The target was the Fe-S metabolism associated domain-containing protein.

Target sequence: MNKWPNKIQEIIDEFSDALDQMERYEMLFEYAEEIDELDKSEWTNKTRVVGCQSEAHVLIEFGENGFHLRGSSDSQIIQGLMAITAIALEGLTPEEVTGFSPNFVSEMKVLETLTPNRANGFLNMFMRIQDDAREMLG

Starting nanobody, numbered sequentially along the chain: EVQLVESGGGLVQPGGSLTLSCAASGSISSIIAMAWYRQAPGKKRELVAGILNDGDTTYMDSVKGRFTISRDNAKNSVYLQMNSLRAEDTAVYYCAAFSDSRPPPIYWGQGTLVTVSS

Computed backbone of the complex, before any changes:
């Protein structure tokens, strides 16, 4: 019985199977390059994630193909986690996003390498995405 | 931007010891981990040892018990104490700094050669 959809389970397995924390950082940096980037010229107060010590911006969309995330951060760790979040939530309905657990980051063994400020920053980003999805439900 | 300067390489007999040093300068506040890598001729670059900001360390299996990574925050430096050296430890050793900032996310030193030969 799978706890996670296959696409995020594969990422969890990739990270948890890494040889060491240096390899996990390298994988995060590679994922950070894959995000549908919200260019700095597109940053506004509306896109800004409140409660993240790093500068972080998200813009979510729900179209015919479901959830899509554009975003960016001046922290490569936050941007990598943002990219993985985008993959995990891609195509989901607002209700599915609202009910999605952020615990995949803990299972990736990345959370143990984060300072409390970065861990809280990720959680605030995730809750912001869920809040935006919740607004779509009415 | 981070600059890394390695030193301490050289020629040493089997069973001998060396200490490698890496001094970091520039925008060092963004560094989250430092590590030593090595590359022998014809081989892939491999992680030797790493140290996180919280002091946690990691080592490749073949160097455990022989090598020790340490950090001096006052000097912004990381060290690799290499004991009981073997011929297979011969390589160019590279210091690396992992940065939680805009690219590049990993900075590399120029390398320092360690030759273990009788």

All structures and binding effects here were predicted by computation, and none was measured.

Mutant with D to Y at position 100 and R to G at position 102 — predicted effect: unfavorable for binding. In the starting binder's CDR3, D100 hydrogen-bonded to target S75 and the backbone of Q76 and I77, and formed a salt bridge with R118. Binder R102 paired with target E37. The swaps removed both charges, a plausible cost, although the mutant could not be placed reliably.

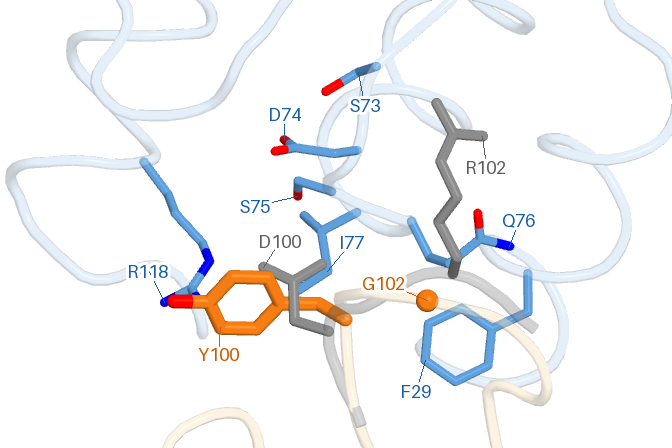
D to Y at 100 and R to G at 102, overlaid on the earlier pose near target S75, Q76 and R118, with old side chains gray, new ones orange and target residues blue. In every panel, a dashed line is a polar contact in that particular model; the text follows the consensus of the predictions, so the two can differ.

It was through N to P at position 53 and T to S at position 58 that the starting binder was next modified, and its predicted affinity fell. In CDR2, N53 had lacked a steady partner, while T58 had rested against target D20. The new pose was uncertain; proline may have strained the loop.

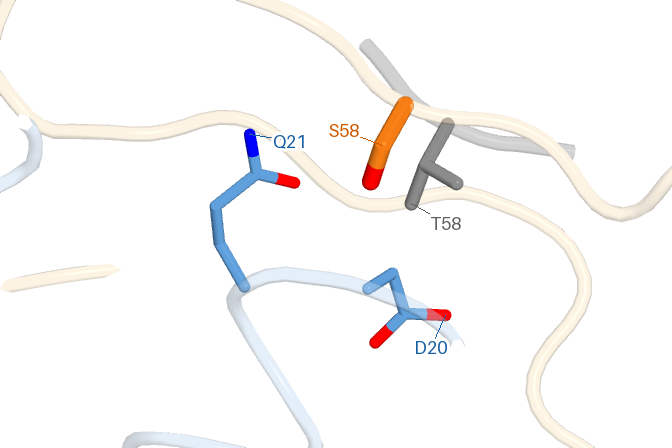
T to S at 58, beside target D20 and Q21.

Owing to I to F at position 32 and S to N at position 101, the modelled complex weakened. In CDR1, F32 kept isoleucine's contacts with target Y25 and I77 and added F29. Binder residue 101 grazed target D74 and Q76 either way. The contacts did not explain the decline.

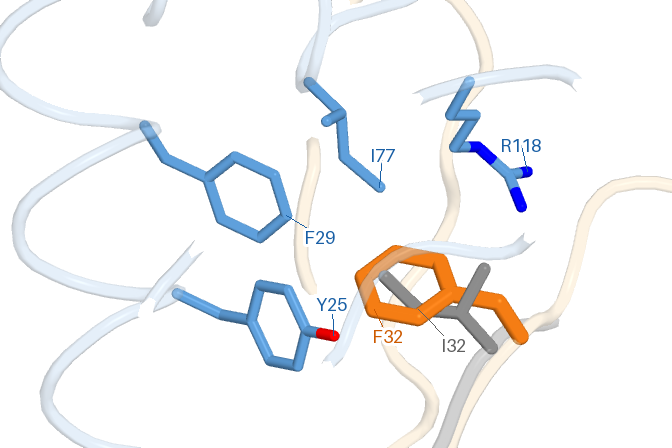
I to F at 32, among target Y25, F29 and I77.

Mutant with P to T at position 105 and I to P at position 106 — predicted effect: unfavorable for binding. Both original residues had leaned on target F29, with I106 also reaching E26, and neither replacement held a contact. Binder Y37 also lost its hydrogen bond to target E26, and binder F98 left target Y25, suggesting that the disturbance spread.

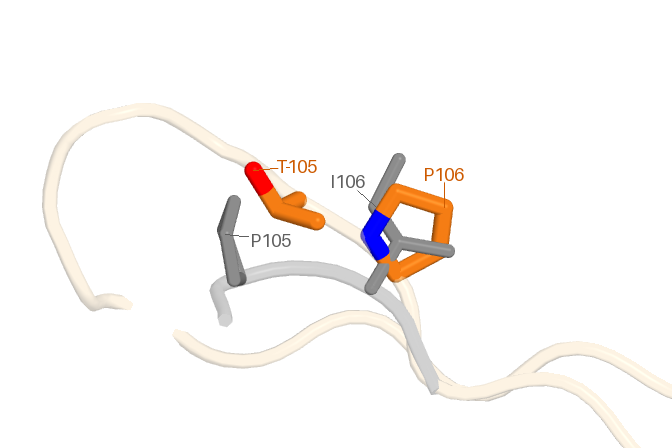
P to T at 105 and I to P at 106, with the old binder overlaid on the new pose and no target residue near enough to draw.

The binder was modified through D to M at position 100 and I to R at position 106, and its predicted affinity held steady. M100 exchanged aspartate's polar network for contact with target E33, while R106 formed a salt bridge with target E26. The pose shifted, moving binder I32 from target Y25 and I77 to F29. New contacts may have offset the losses. The starting design remained the current lead.

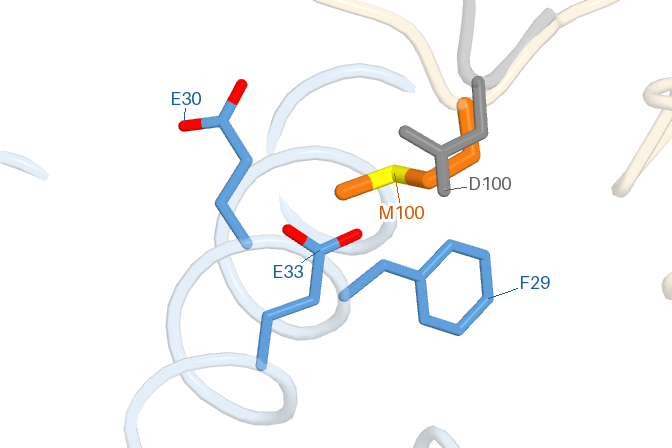
D to M at 100 near target F29, E30 and E33, with the old binder overlaid on the new pose.

With I to V at position 32, the modelled complex stayed about as strong as before. Valine still met target Y25 and I77, so isoleucine's extra carbon appeared dispensable on this hydrophobic patch. The swap was not kept.

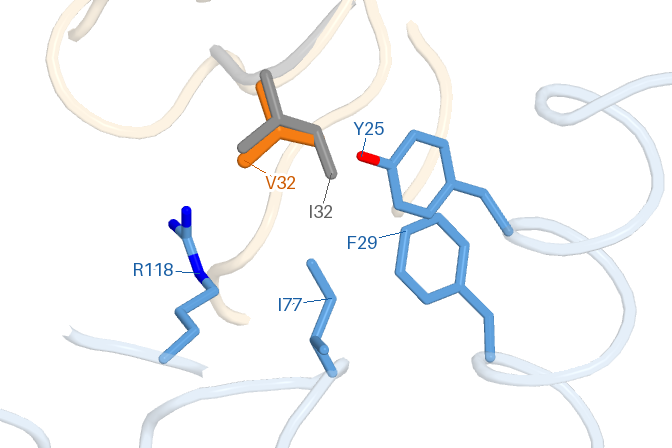
I to V at 32, beside target Y25 and I77.

Mutant with D to N at position 54 and R to Y at position 102 — predicted effect: favorable for binding. Binder D54 had no stable contact, whereas N54 brushed target E112 and T113. Y102 gave up the salt bridge to target E37 and only skimmed D74 and Q76. Removing a negative charge near E112 may have eased repulsion, but neither swap was tested alone. This mutant became the current lead.

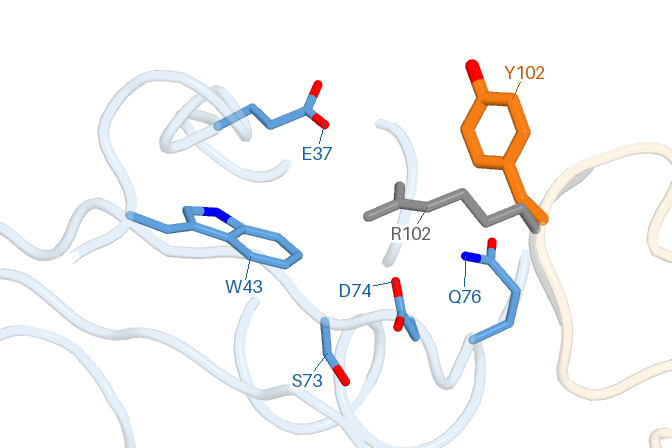
R to Y at 102, near target E37, D74 and Q76.

It was through D to R at position 100 and S to G at position 101 that the new lead was modified, and its predicted affinity fell sharply. Binder D100 had held target S75 through I77 and paired with R118, while binder S101 made only glancing contacts. No dependable pose emerged. Arginine might have repelled target R118, and glycine might have loosened the loop.

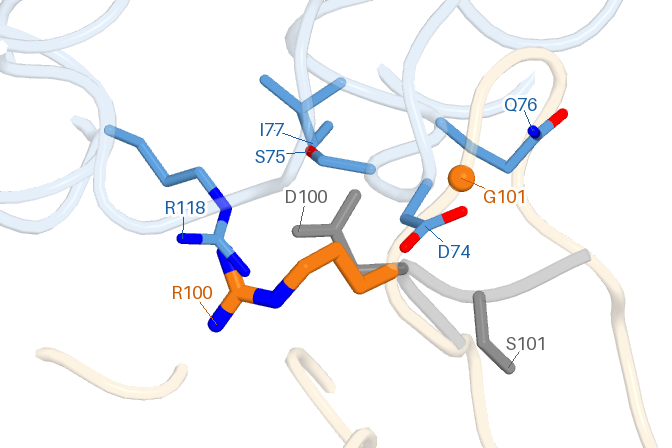
D to R at 100 and S to G at 101, overlaid on the earlier pose near target S75, Q76 and R118.

Owing to F to I at position 98 and P to W at position 105, the modelled complex weakened greatly. Binder F98 had covered target M22, Y25 and E26, and binder P105 had met target F29. The mutant's placement was unresolved, so lost aromatic packing and crowding by tryptophan were only possible causes.

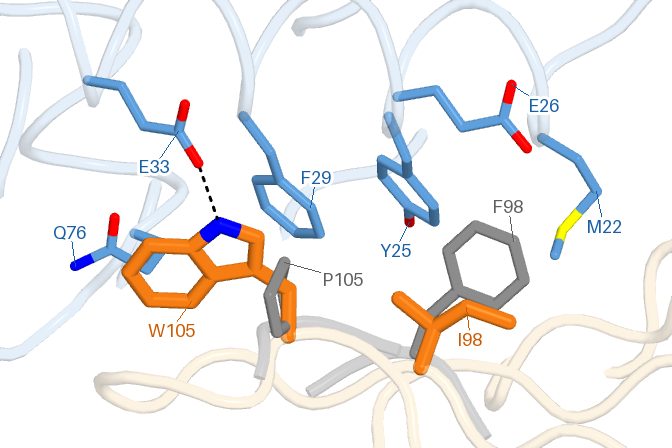
F to I at 98 and P to W at 105, near target M22, Y25, E26 and F29.

Mutant with G to W at position 50 and P to I at position 105 — predicted effect: strongly unfavorable for binding. Binder G50 had made no lasting contact, but its site may have had no room for tryptophan. The other swap replaced the proline lying against target F29. Without a trustworthy pose, the cause stayed open.

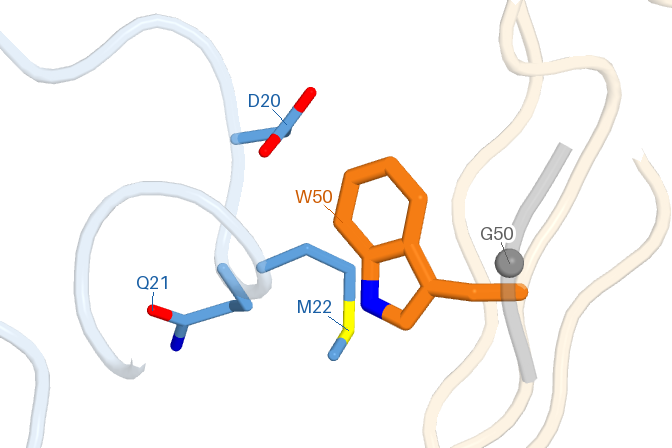
G to W at 50, near target D20, Q21 and M22.

The binder was altered through S to G at position 99 and P to T at position 105, and its predicted affinity dropped steeply. G99 lost serine's faint contact with target Q76, and threonine at 105 again failed to hold target F29. Binder P104 settled against F29 and Q76 instead, suggesting a loop rearrangement that did not compensate.

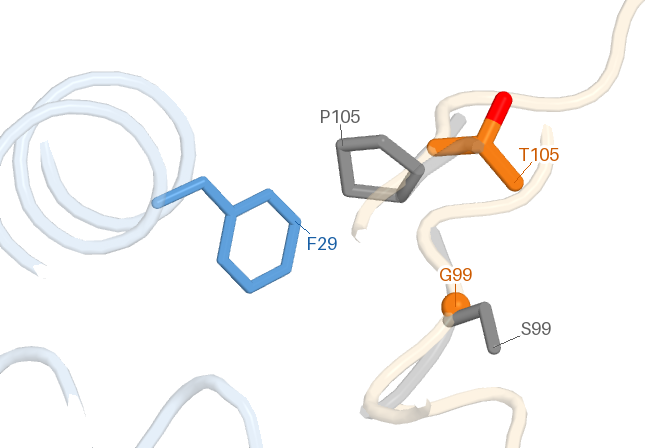
S to G at 99 and P to T at 105, beside target F29.

Owing to Y to R at position 102 and P to S at position 105, the modelled complex strengthened. Where tyrosine had made only light contact, the restored arginine paired with target E37 and hydrogen-bonded to Q79 and the backbone of S73. Binder S105 stayed against target F29, and binder P103 gained contact with target Q76. Arginine's polar links offered a likely explanation, though serine's share was unknown. Both swaps joined N54 in the current lead.

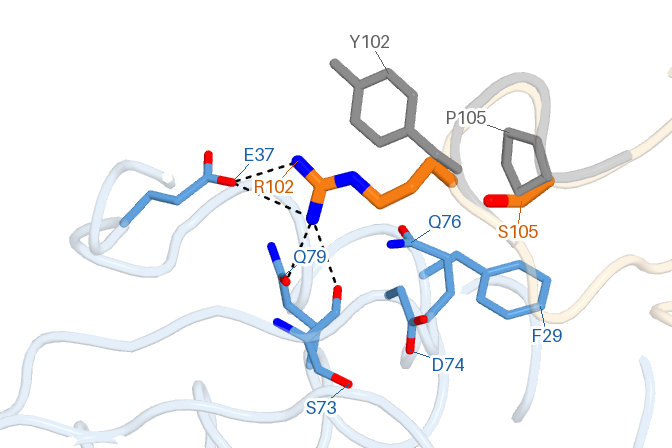
Y to R at 102 and P to S at 105, with target F29, E37, S73 and Q79.

Mutant with N to D at position 54 and T to S at position 58 — predicted effect: strongly unfavorable for binding. Binder residue 54 had no steady partner before or after, and S58 kept the contact with target D20 while adding a hydrogen bond. These contacts did not account for the loss. Returning a negative charge near an acidic target may have mattered, as may losing threonine's methyl group.

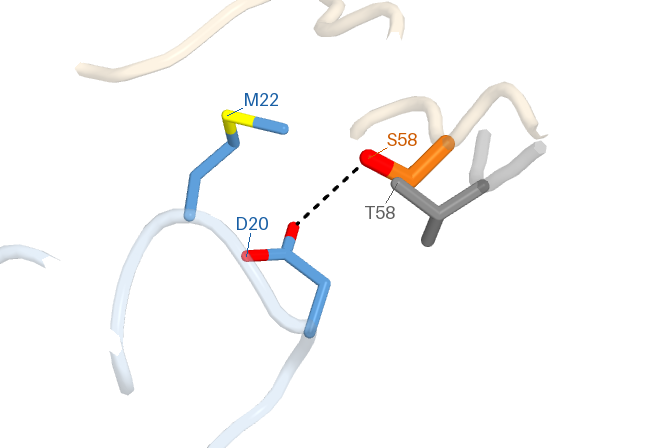
T to S at 58, near target D20 and M22.

It was through F to Y at position 98 and S to D at position 99 that the binder was modified, and its predicted affinity was little changed. Y98 hydrogen-bonded to target E26 and stayed on M22, but left Y25 and F29, while binder D99 merely grazed F29. Binder Y37 lost its own bond to E26, and binder N54 gained one to the backbone of target E112. The trades seemed to cancel, and the current lead stood.

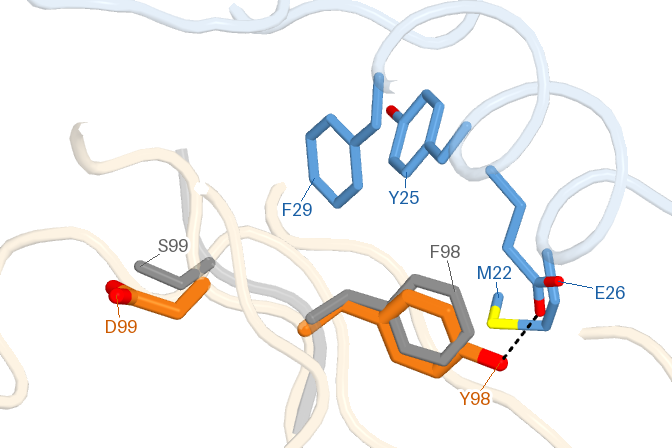
F to Y at 98 and S to D at 99, with target M22, Y25, E26 and F29.

Owing to P to T at position 104, the modelled complex strengthened. Proline had made no steady contact, and threonine only brushed target Q76. However, binder R102 gained a salt bridge with target E33, a backbone hydrogen bond with D74 and contact with S75. Binder P103 stopped packing against target Q76, and binder I106 left target E26. Replacing the rigid proline probably let CDR3 seat its arginine better. The swap was kept.

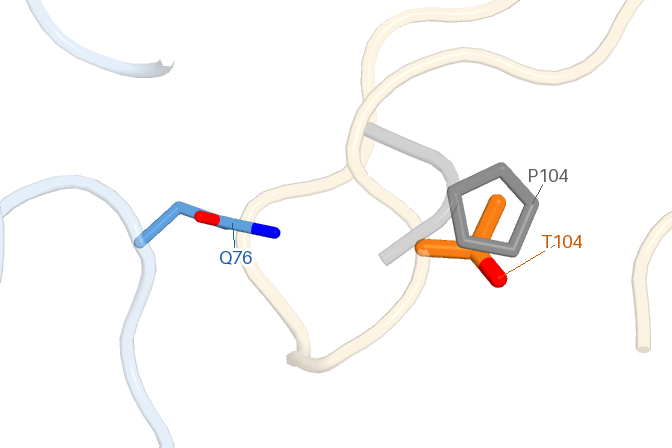
P to T at 104, beside target Q76.

That mutant was the best overall, with a confidently modelled interface and far better predicted binding than the start. It carried D to N at position 54, P to T at position 104 and P to S at position 105.

Final sequence: EVQLVESGGGLVQPGGSLTLSCAASGSISSIIAMAWYRQAPGKKRELVAGILNNGDTTYMDSVKGRFTISRDNAKNSVYLQMNSLRAEDTAVYYCAAFSDSRPTSIYWGQGTLVTVSS

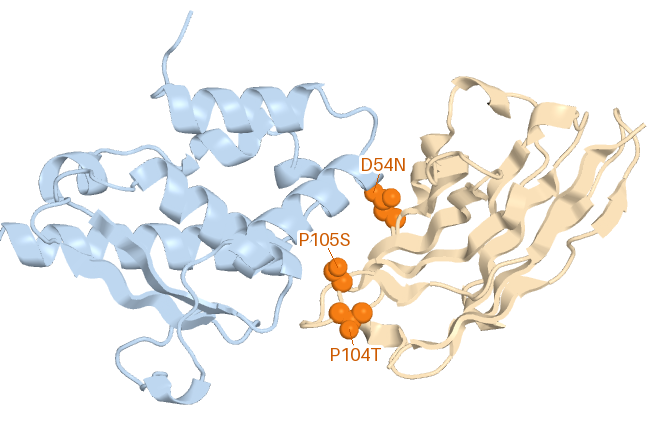
The final complex, with the target pale blue, the binder pale orange and side chains that differ from the start as orange spheres.

The predictions favored hydrophobic cover for target M22, Y25, F29 and I77, supplied by binder isoleucine or valine at 32, an aromatic ring at 98, and A33, L47, L52 and I106. Alongside these, binder Y37 hydrogen-bonded to target E26, and binder T58 rested on target D20. They also favored complementary charges in CDR3: aspartate at 100 for target R118 and the S75 to I77 segment, and arginine at 102 for target E33 and E37. The preferred supporting residues were neutral asparagine at 54, threonine at 104 and small serine at 105.

The choices to avoid, all inferred from paired swaps, were tyrosine or arginine at 100, phenylalanine at 32, tryptophan at 50, serine at 58, isoleucine at 98, proline at 53 or 106, and branched or bulky side chains at 105.